# Fitting a minibinder to a DUF86 protein

The site on this DUF86 domain-containing protein from Flavobacteriales poses a mixed chemical problem. Its largely helical surface sets aromatic and aliphatic side chains beside charged ones, so a binder must cover nonpolar groups without stranding polar groups away from water. All structures and outcomes here were computed, and none was checked by experiment.

Target sequence: MKNNTKIFLLHILESIEKLEEITATTSKNQFLENWIIQDAILKNFIVIGEAVANIDEEIKQKYSSVNWRGAKSMRNFIVHEYFSVDLNFVWETILETIPSFKKDLSTIIKDFD

Starting binder: SEEEEEERKRRRRRTLVKALRRAARKDPEKAAAVAAAIEALDASPPGDPDTLKYVASVLERAFGDDDDDDDDPDLNQIQWMAFVLLSR

Co-folded model of the target and the binder:
């Protein structure tokens, strides 16, 4: 049970690292103009939110300061409203939210070790 | 620029208020929380950090139990915006 949660946490971190790789080599303007980059970033947002949905509720309650709901809702909006997604807001999410989310999840993973 | 940043803050507020109003029409039990959030947003400058933290906390309490409404785009937009607004 707890081992499955660790696997999903590692999947989230892997997707975050892919987002970091993309943004390290891509400007905001390139992202806004390039559908391949857009799909790569959005796919990783979907993977993050889907993995969050599979984390045990007991763990989410223990680490309730992490915004699990927001990450799941991010994926849900993208899946259902893909062509309505505000790409500026996607870029803002990567810059303003993903780093603190990564830090929170890294802390949780250390607690499993 | 400062002008572009202020316009971005106003646009985010408008988007959030519109989503909140649609959510309240769909779920009258949430109307008081939505009204409080809109009132706080209207009473402060766009992007005020203390107001946004208050609004995000109100929304988490009001909408956090709606795990089964994963196909409601207004709720998902509200929760995603709260995710961004509560972080740095």
């Amino acid at each position: 049970m707890k081992n499955n949660t660790k696997i999903f946490l590692l999947h989230i971190l892997e997707s975050i690292e892919k987002l970091e790789e993309i943004t390290a080599t891509t400007s905001k303007n390139q992202f806004l103009e390039n559908w391949i980059i857009q799909d790569a970033i959005l796919k990783n947002f979907i993977v993050i939110g889907e993995a969050v949905a599979n984390i045990d509720e007991e763990i989410k309650q223990k680490y309730s300061s992490v915004n699990w709901r927001g990450a799941k809702s991010m994926r849900n909006f993208i899946v259902h409203e893909y062509f309505s997604v505000d790409l500026n807001f996607v870029w803002e999410t990567i810059l303003e939210t993903i780093p603190s989310f990564k830090k929170d999840l890294s802390t949780i993973i250390k607690d499993f070790d | 620029s400062e002008e572009e940043e202020e316009e971005r803050k106003r646009r985010r507020r408008r988007t959030l208020v519109k989503a909140l109003r649609r959510a309240a029409r769909k779920d009258p039990e949430k109307a008081a929380a939505v009204a409080a959030a809109i009132e706080a947003l209207d009473a402060s400058p766009p992007g005020d950090p203390d107001t946004l933290k208050y609004v995000a906390s109100v929304l988490e309490r009001a909408f956090g139990d709606d795990d089964d409404d994963d196909d409601d785009p207004d709720l998902n937009q509200i929760q995603w915006m709260a995710f961004v607004l509560l972080s740095r």

The binder, 88 residues long, laid helix 4 along the site, with the preceding loop and helix 1 alongside. Each mutant was compared with the parent sequence, the best design up to that point. Changes always refer to binder residues.

## Helix 4 and its flanks

The first mutant was Gln79→Arg + Met81→Pro + Phe83→Leu. Gln79 had rested against target Arg69 and Ser73, Met81 against target Phe89, and Phe83 among target Asn67, Gly70, Ala71, Thr97 and Phe101. In silico, affinity fell far below that of the parent sequence. No reliable pose emerged. Proline could have broken the helix, arginine repelled target Arg69, or leucine underfilled the pocket.

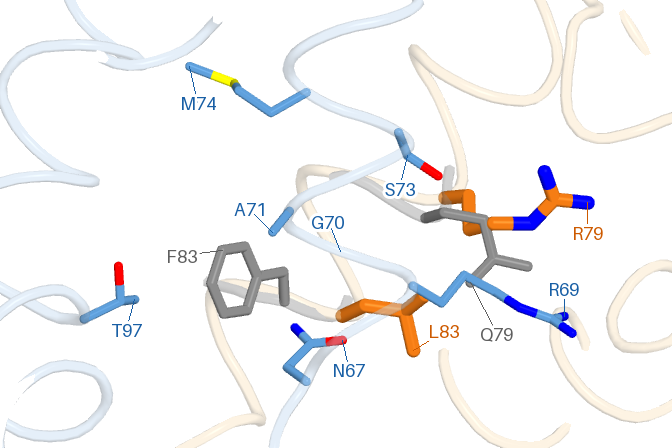
Phe83→Leu and Gln79→Arg near target Asn67, Arg69, Ser73 and Thr97, with old side chains gray, new ones orange and target residues blue. Throughout, dashed lines are the polar contacts of just the one model drawn; the description keeps to bonds found in a majority of the models.

Phe63→Gln + Asp70→Tyr replaced a helix 3 residue that grazed target Arg69 and a loop residue lying against target Asn76. The predicted result was essentially no change in binding. Gln63 hydrogen-bonded to target Arg69, and Tyr70 to target Arg75 while reaching target His80. Binder Arg8 lost its salt bridge, perhaps offsetting these gains.

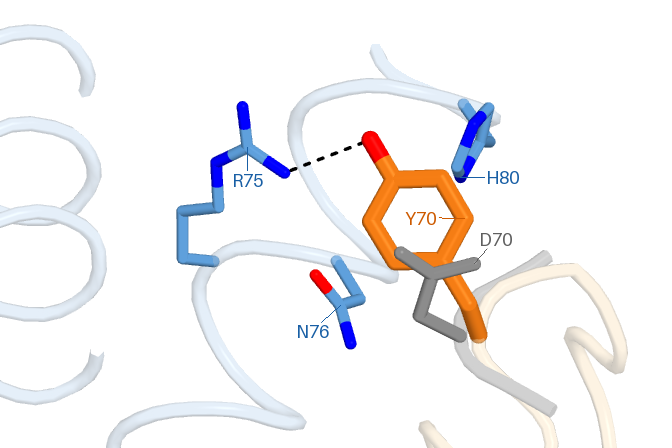
Asp70→Tyr beside target Arg75, Asn76 and His80.

In Gln77→Asp + Val84→Leu, the old glutamine had touched target Phe77, and the valine target Phe89 and Thr93. The pair seemed highly unfavorable to predicted binding. The model could not place the binder with confidence. Aspartate favors helices poorly, and leucine may have crowded a snug space.

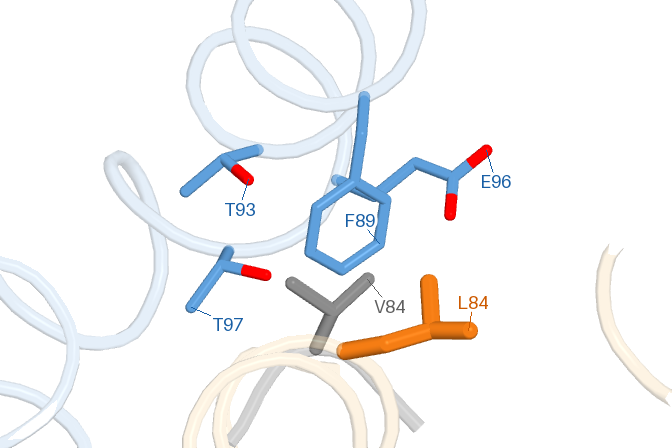
Val84→Leu, laid onto the parent's pose, near target Phe89 and Thr93.

## Helix 1 and the acidic loop

Arg8→Ile + Asp66→Lys removed a salt bridge to target Glu92 and a glancing contact with target Arg69. Given these changes, the model expected about the same binding. Neither new residue held a steady contact, suggesting that this bridge was dispensable.

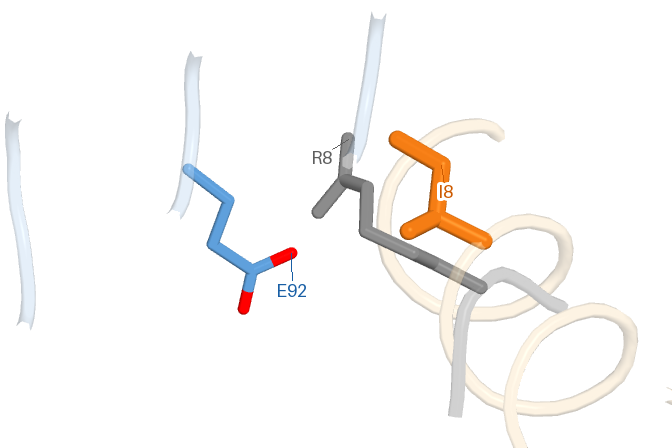
Arg8→Ile with target Glu92.

Arg8→Glu + Asp66→Glu altered the same contacts with target Glu92 and Arg69. Computed affinity was on par with the parent sequence. Glu8 paired with target Lys28 and touched target Asn88, while Glu66 still only brushed target Arg69. Position 8 apparently could find a partner with either charge.

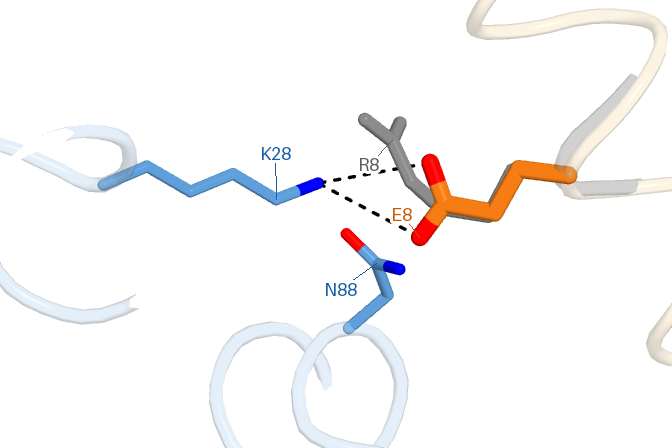
Arg8→Glu with target Lys28 and Asn88, the old binder laid onto the new pose.

## The central face of helix 4

Trp80→Leu + Val84→His changed neighbors on one helical face. Trp80 had nestled among target Phe45, Met74, Phe77, Ile78, Phe89 and Val90 and hydrogen-bonded to target Thr93; Val84 had touched target Phe89 and Thr93. The prediction was a severe regression, without a dependable pose. Leucine lacks the indole's breadth and hydrogen-bond donor, and histidine may have fitted valine's space poorly.

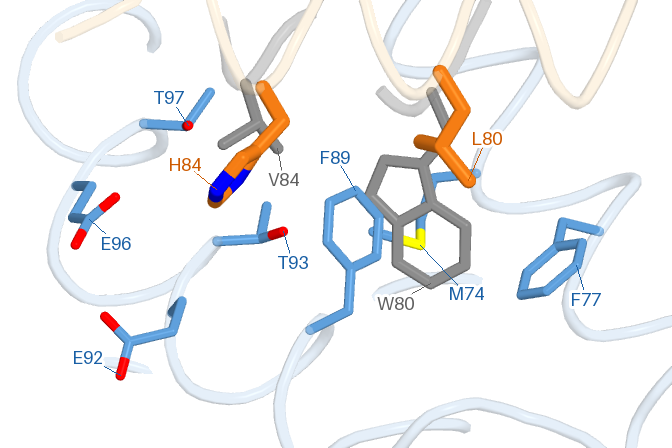
Trp80→Leu and Val84→His near target Met74, Phe77, Phe89 and Thr93.

Glu60→Pro + Trp80→Gln + Arg88→Lys replaced that tryptophan and residues skimming target Arg69 and Glu96, respectively. The combination appeared very damaging to modelled binding. Again the binder found no convincing placement. Burying an amide in a greasy pocket was probably costly, although proline could also have disrupted helix 3.

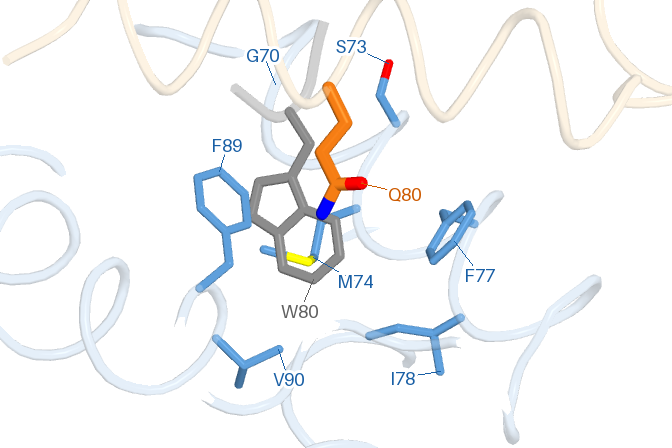
Trp80→Gln among target Met74, Phe77, Ile78, Phe89 and Val90.

Phe83→Trp + Arg88→Gln changed the ring lying over target Gly70 and Ala71 and the arginine at the fringe of target Glu96. The model expected improved binding, and this mutant became the parent sequence. Trp83 kept the phenylalanine's contacts and added target Met74; Gln88 hydrogen-bonded to target Glu92. Binder Ser87 lost its hydrogen bonds. Small target side chains plausibly left room for the larger ring, though either change could have supplied the gain.

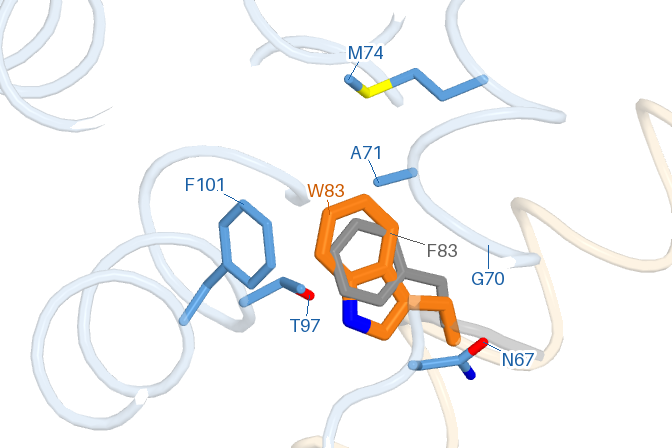
Phe83→Trp among target Asn67, Gly70, Ala71, Met74, Thr97 and Phe101.

## The rim of the site

Next came Asp70→Tyr + Ser87→Glu. In this parent, Asp70 formed a salt bridge with target Lys72, and Ser87 touched target Thr97. Computed affinity declined. Tyr70 hydrogen-bonded to target His80, and Glu87 to target Ser100. Tyrosine had been tolerated earlier, but here it cost a salt bridge; glutamate may also have been unwelcome near target Glu96.

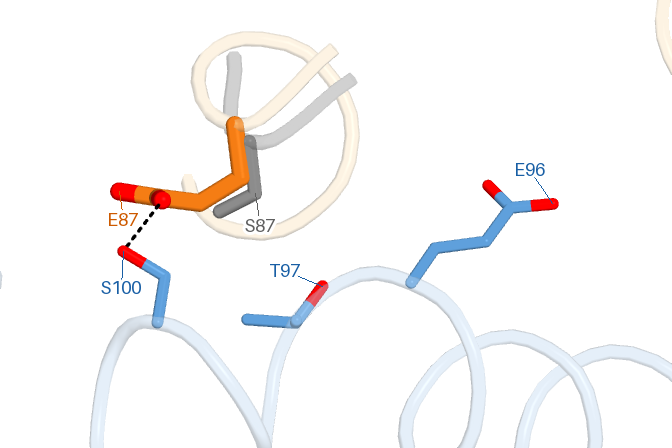
Ser87→Glu near target Glu96, Thr97 and Ser100.

Before Arg8→Ser + Glu60→Leu + Gln79→Leu, Arg8 sat near the like charge of target Lys28, Glu60 grazed target Arg69, and Gln79 lay against target Arg69 and Ser73. The prediction was an improvement on the parent sequence, and all three changes were carried forward. Ser8 hydrogen-bonded to target Glu92, Leu60 brushed target Asn67, and Leu79 kept the glutamine's partners. Relieved repulsion and leucine's helix preference were possible contributors.

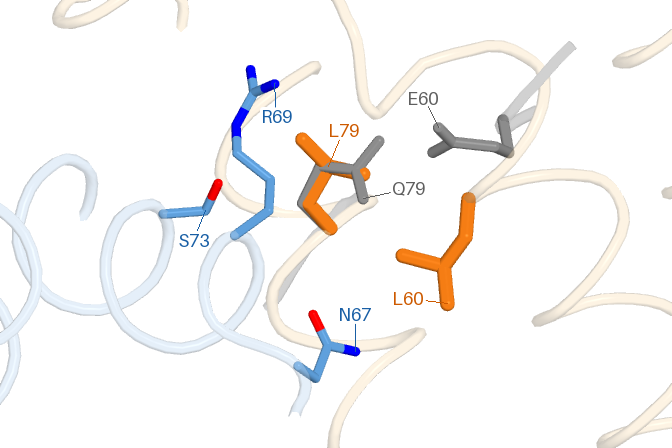
Gln79→Leu and Glu60→Leu near target Asn67, Arg69 and Ser73.

Glu7→Arg + Glu39→Arg reversed charges in helices 1 and 2, where neither residue had a lasting target contact. The pair seemed inconsequential for predicted binding. The arginines also stayed clear of the target, which probably explained the indifference.

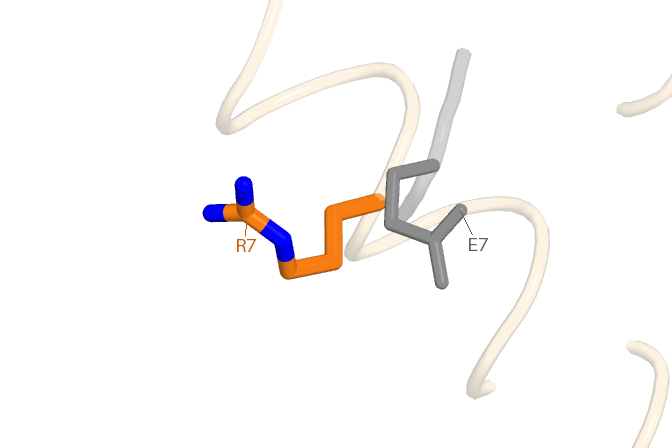
Glu7→Arg, with no target residue close enough to draw.

## Helix 4 and the loop leading into it

In Pro73→Ala + Leu86→Gln, the proline had leaned on target Phe77 and Glu81, and the leucine had scarcely reached target Asn67. The model expected much stronger binding, making this the new parent sequence. Ala73 kept the proline's partners, and Gln86 hydrogen-bonded to target Asn67. Binder Asp68 and Asn76 both gained hydrogen bonds to target Asn76. Removing proline may have let the loop settle, but its effect could not be separated from the glutamine's.

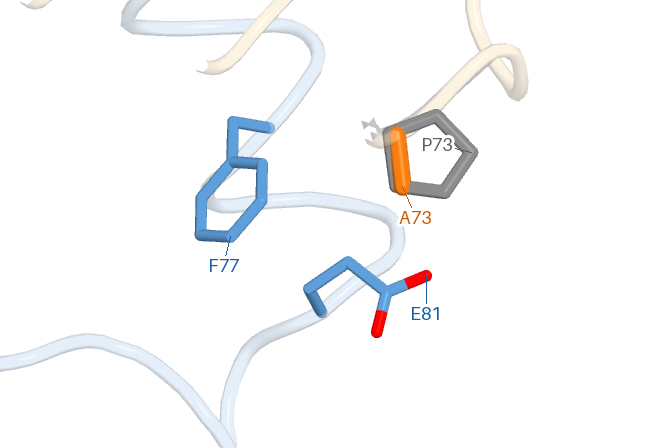
Pro73→Ala beside target Phe77 and Glu81.

Met81→Leu + Trp83→Glu + Gln86→Ser altered the contact with target Phe89, the ring over target Gly70, and the hydrogen bond to target Asn67. In silico, affinity dropped steeply, and no trustworthy pose remained. A carboxylate in the largely nonpolar pocket of binder Trp83 was the likeliest cause, though it was not tested alone.

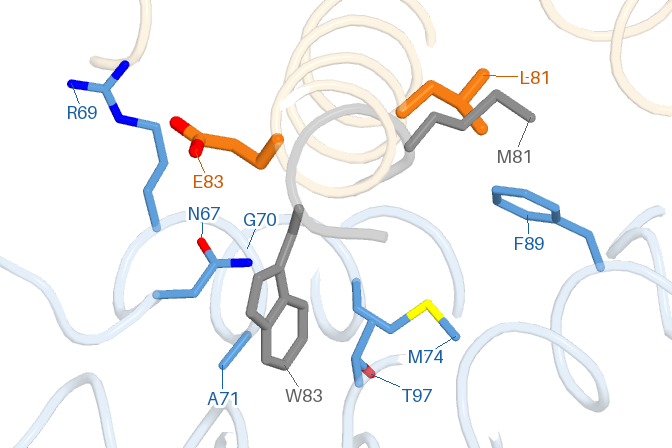
Trp83→Glu and Met81→Leu near target Gly70, Ala71, Met74 and Phe89.

Asp68→Leu + Asp70→Glu + Met81→Ile came next. Both aspartates had paired with target Lys72 and hydrogen-bonded to target Asn76, Asp70 also bridging to target Arg75; Met81 had touched target Phe89. Predicted binding was roughly unchanged. Leu68 lay against target Lys72, Glu70 retained the Arg75 bridge, and Ile81 still covered Phe89. Nonpolar packing may have compensated for the lost polar contacts.

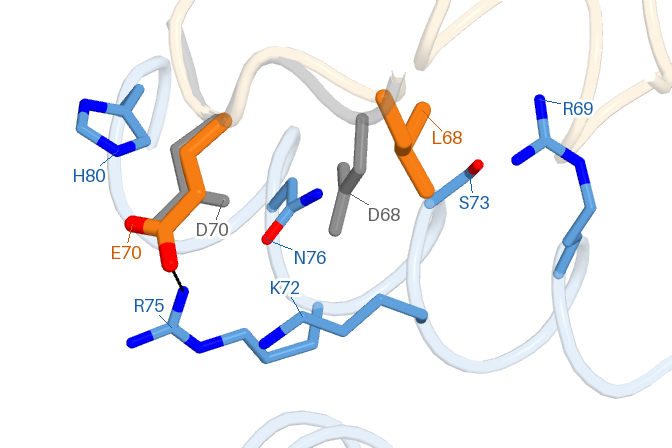
Asp70→Glu and Asp68→Leu near target Lys72, Arg75, Asn76 and His80.

Phe63→Met + Asp68→Glu replaced the ring grazing target Arg69 and the aspartate bonded to target Lys72 and Asn76. These changes seemed strongly unfavorable to computed binding. Met63 held no steady contact, and Glu68 kept only the salt bridge. Binder Asp66 lost its backbone hydrogen bond to target Arg69, and binder Arg12 its packing on target Phe89 and Glu92. Both changed positions had tolerated other replacements, so the contacts did not readily explain so large a loss.

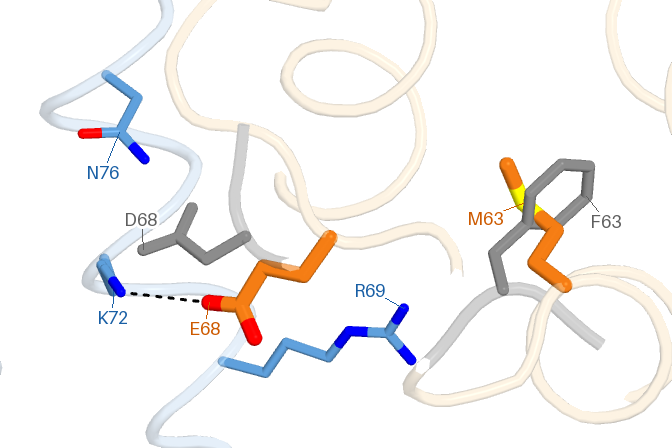
Asp68→Glu and Phe63→Met near target Arg69, Lys72 and Asn76.

In Leu60→Asp + Ala73→Asp, the leucine had just reached target Asn67, and the alanine had touched target Phe77 and Glu81. The model expected greatly diminished binding. Asp60 had no steady partner. Asp73 hydrogen-bonded to target His80 but sat close to the negative charge of target Glu81. That repulsion may have disturbed the loop, where binder Asp70 lost its bridge to target Arg75.

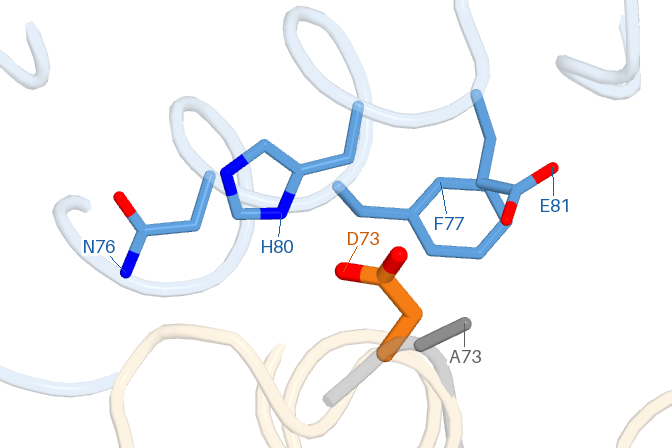
Ala73→Asp beside target Phe77, His80 and Glu81.

Leu60→Asp + Trp80→Phe + Met81→Glu changed the light contact with target Asn67, the indole bonded to target Thr93, and the methionine on target Phe89. Modelled affinity sank well below that of the parent sequence. Phe80 lacked the hydrogen bond and no longer reached target Phe45, Ile78 or Val90. Glu81 put a charge against target Phe89, and Asp60 again found no partner. Even an aromatic substitute seemed to underfill the pocket, though the other changes may have shared responsibility.

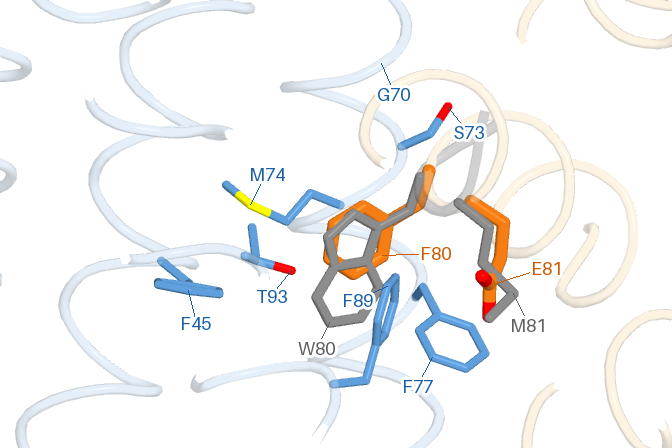
Trp80→Phe and Met81→Glu near target Phe45, Met74, Phe77, Phe89 and Thr93.

In Arg14→Glu + Ala73→Asp + Gln77→Glu, Arg14 had lacked a steady contact, Ala73 had touched target Phe77 and Glu81, and Gln77 had touched target Phe77. The prediction was a regression from the parent sequence. Glu14 remained unengaged, and the new Glu77 stayed against target Phe77. Asp73 again approached target Glu81, supporting the inference that an acid suited this spot poorly.

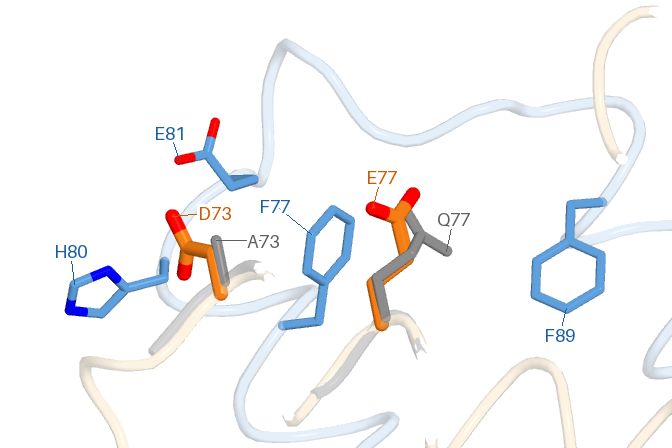
Ala73→Asp and Gln77→Glu near target Phe77, His80 and Glu81.

## The whole interface

The best design carried Arg8→Ser + Glu60→Leu + Pro73→Ala + Gln79→Leu + Phe83→Trp + Leu86→Gln + Arg88→Gln. Its predicted binding far exceeded that of the starting binder, with a confidently modelled interface.

Final binder: SEEEEEESKRRRRRTLVKALRRAARKDPEKAAAVAAAIEALDASPPGDPDTLKYVASVLLRAFGDDDDDDDDADLNQILWMAWVLQSQ

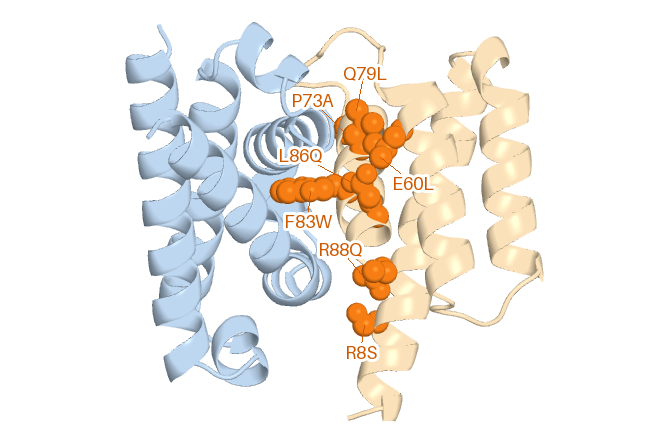
The final complex, with the target pale blue, the binder pale orange and side chains differing from the start as orange spheres.

The predictions favored an aromatic core on helix 4: binder Trp80 filling the hydrophobic pocket and bonding to target Thr93, and binder Trp83 spanning target Gly70, Ala71 and Met74. Beside them, they favored compact valine at binder position 84 and methionine or isoleucine at 81, against target Phe89.

Around that core, the preferred design had binder Leu79 against target Arg69, small, neutral Ala73 near target Glu81, and Gln86 bonding to target Asn67. An acid at binder position 70 suited target Lys72 and Arg75, and binder Arg12 paired with target Glu92. Because changes came in groups, these individual preferences remained inferences.

The predictions argued against smaller or polar replacements for either tryptophan, bulkier residues at binder position 84, acids facing target Glu81 or Phe89, and proline within a helix.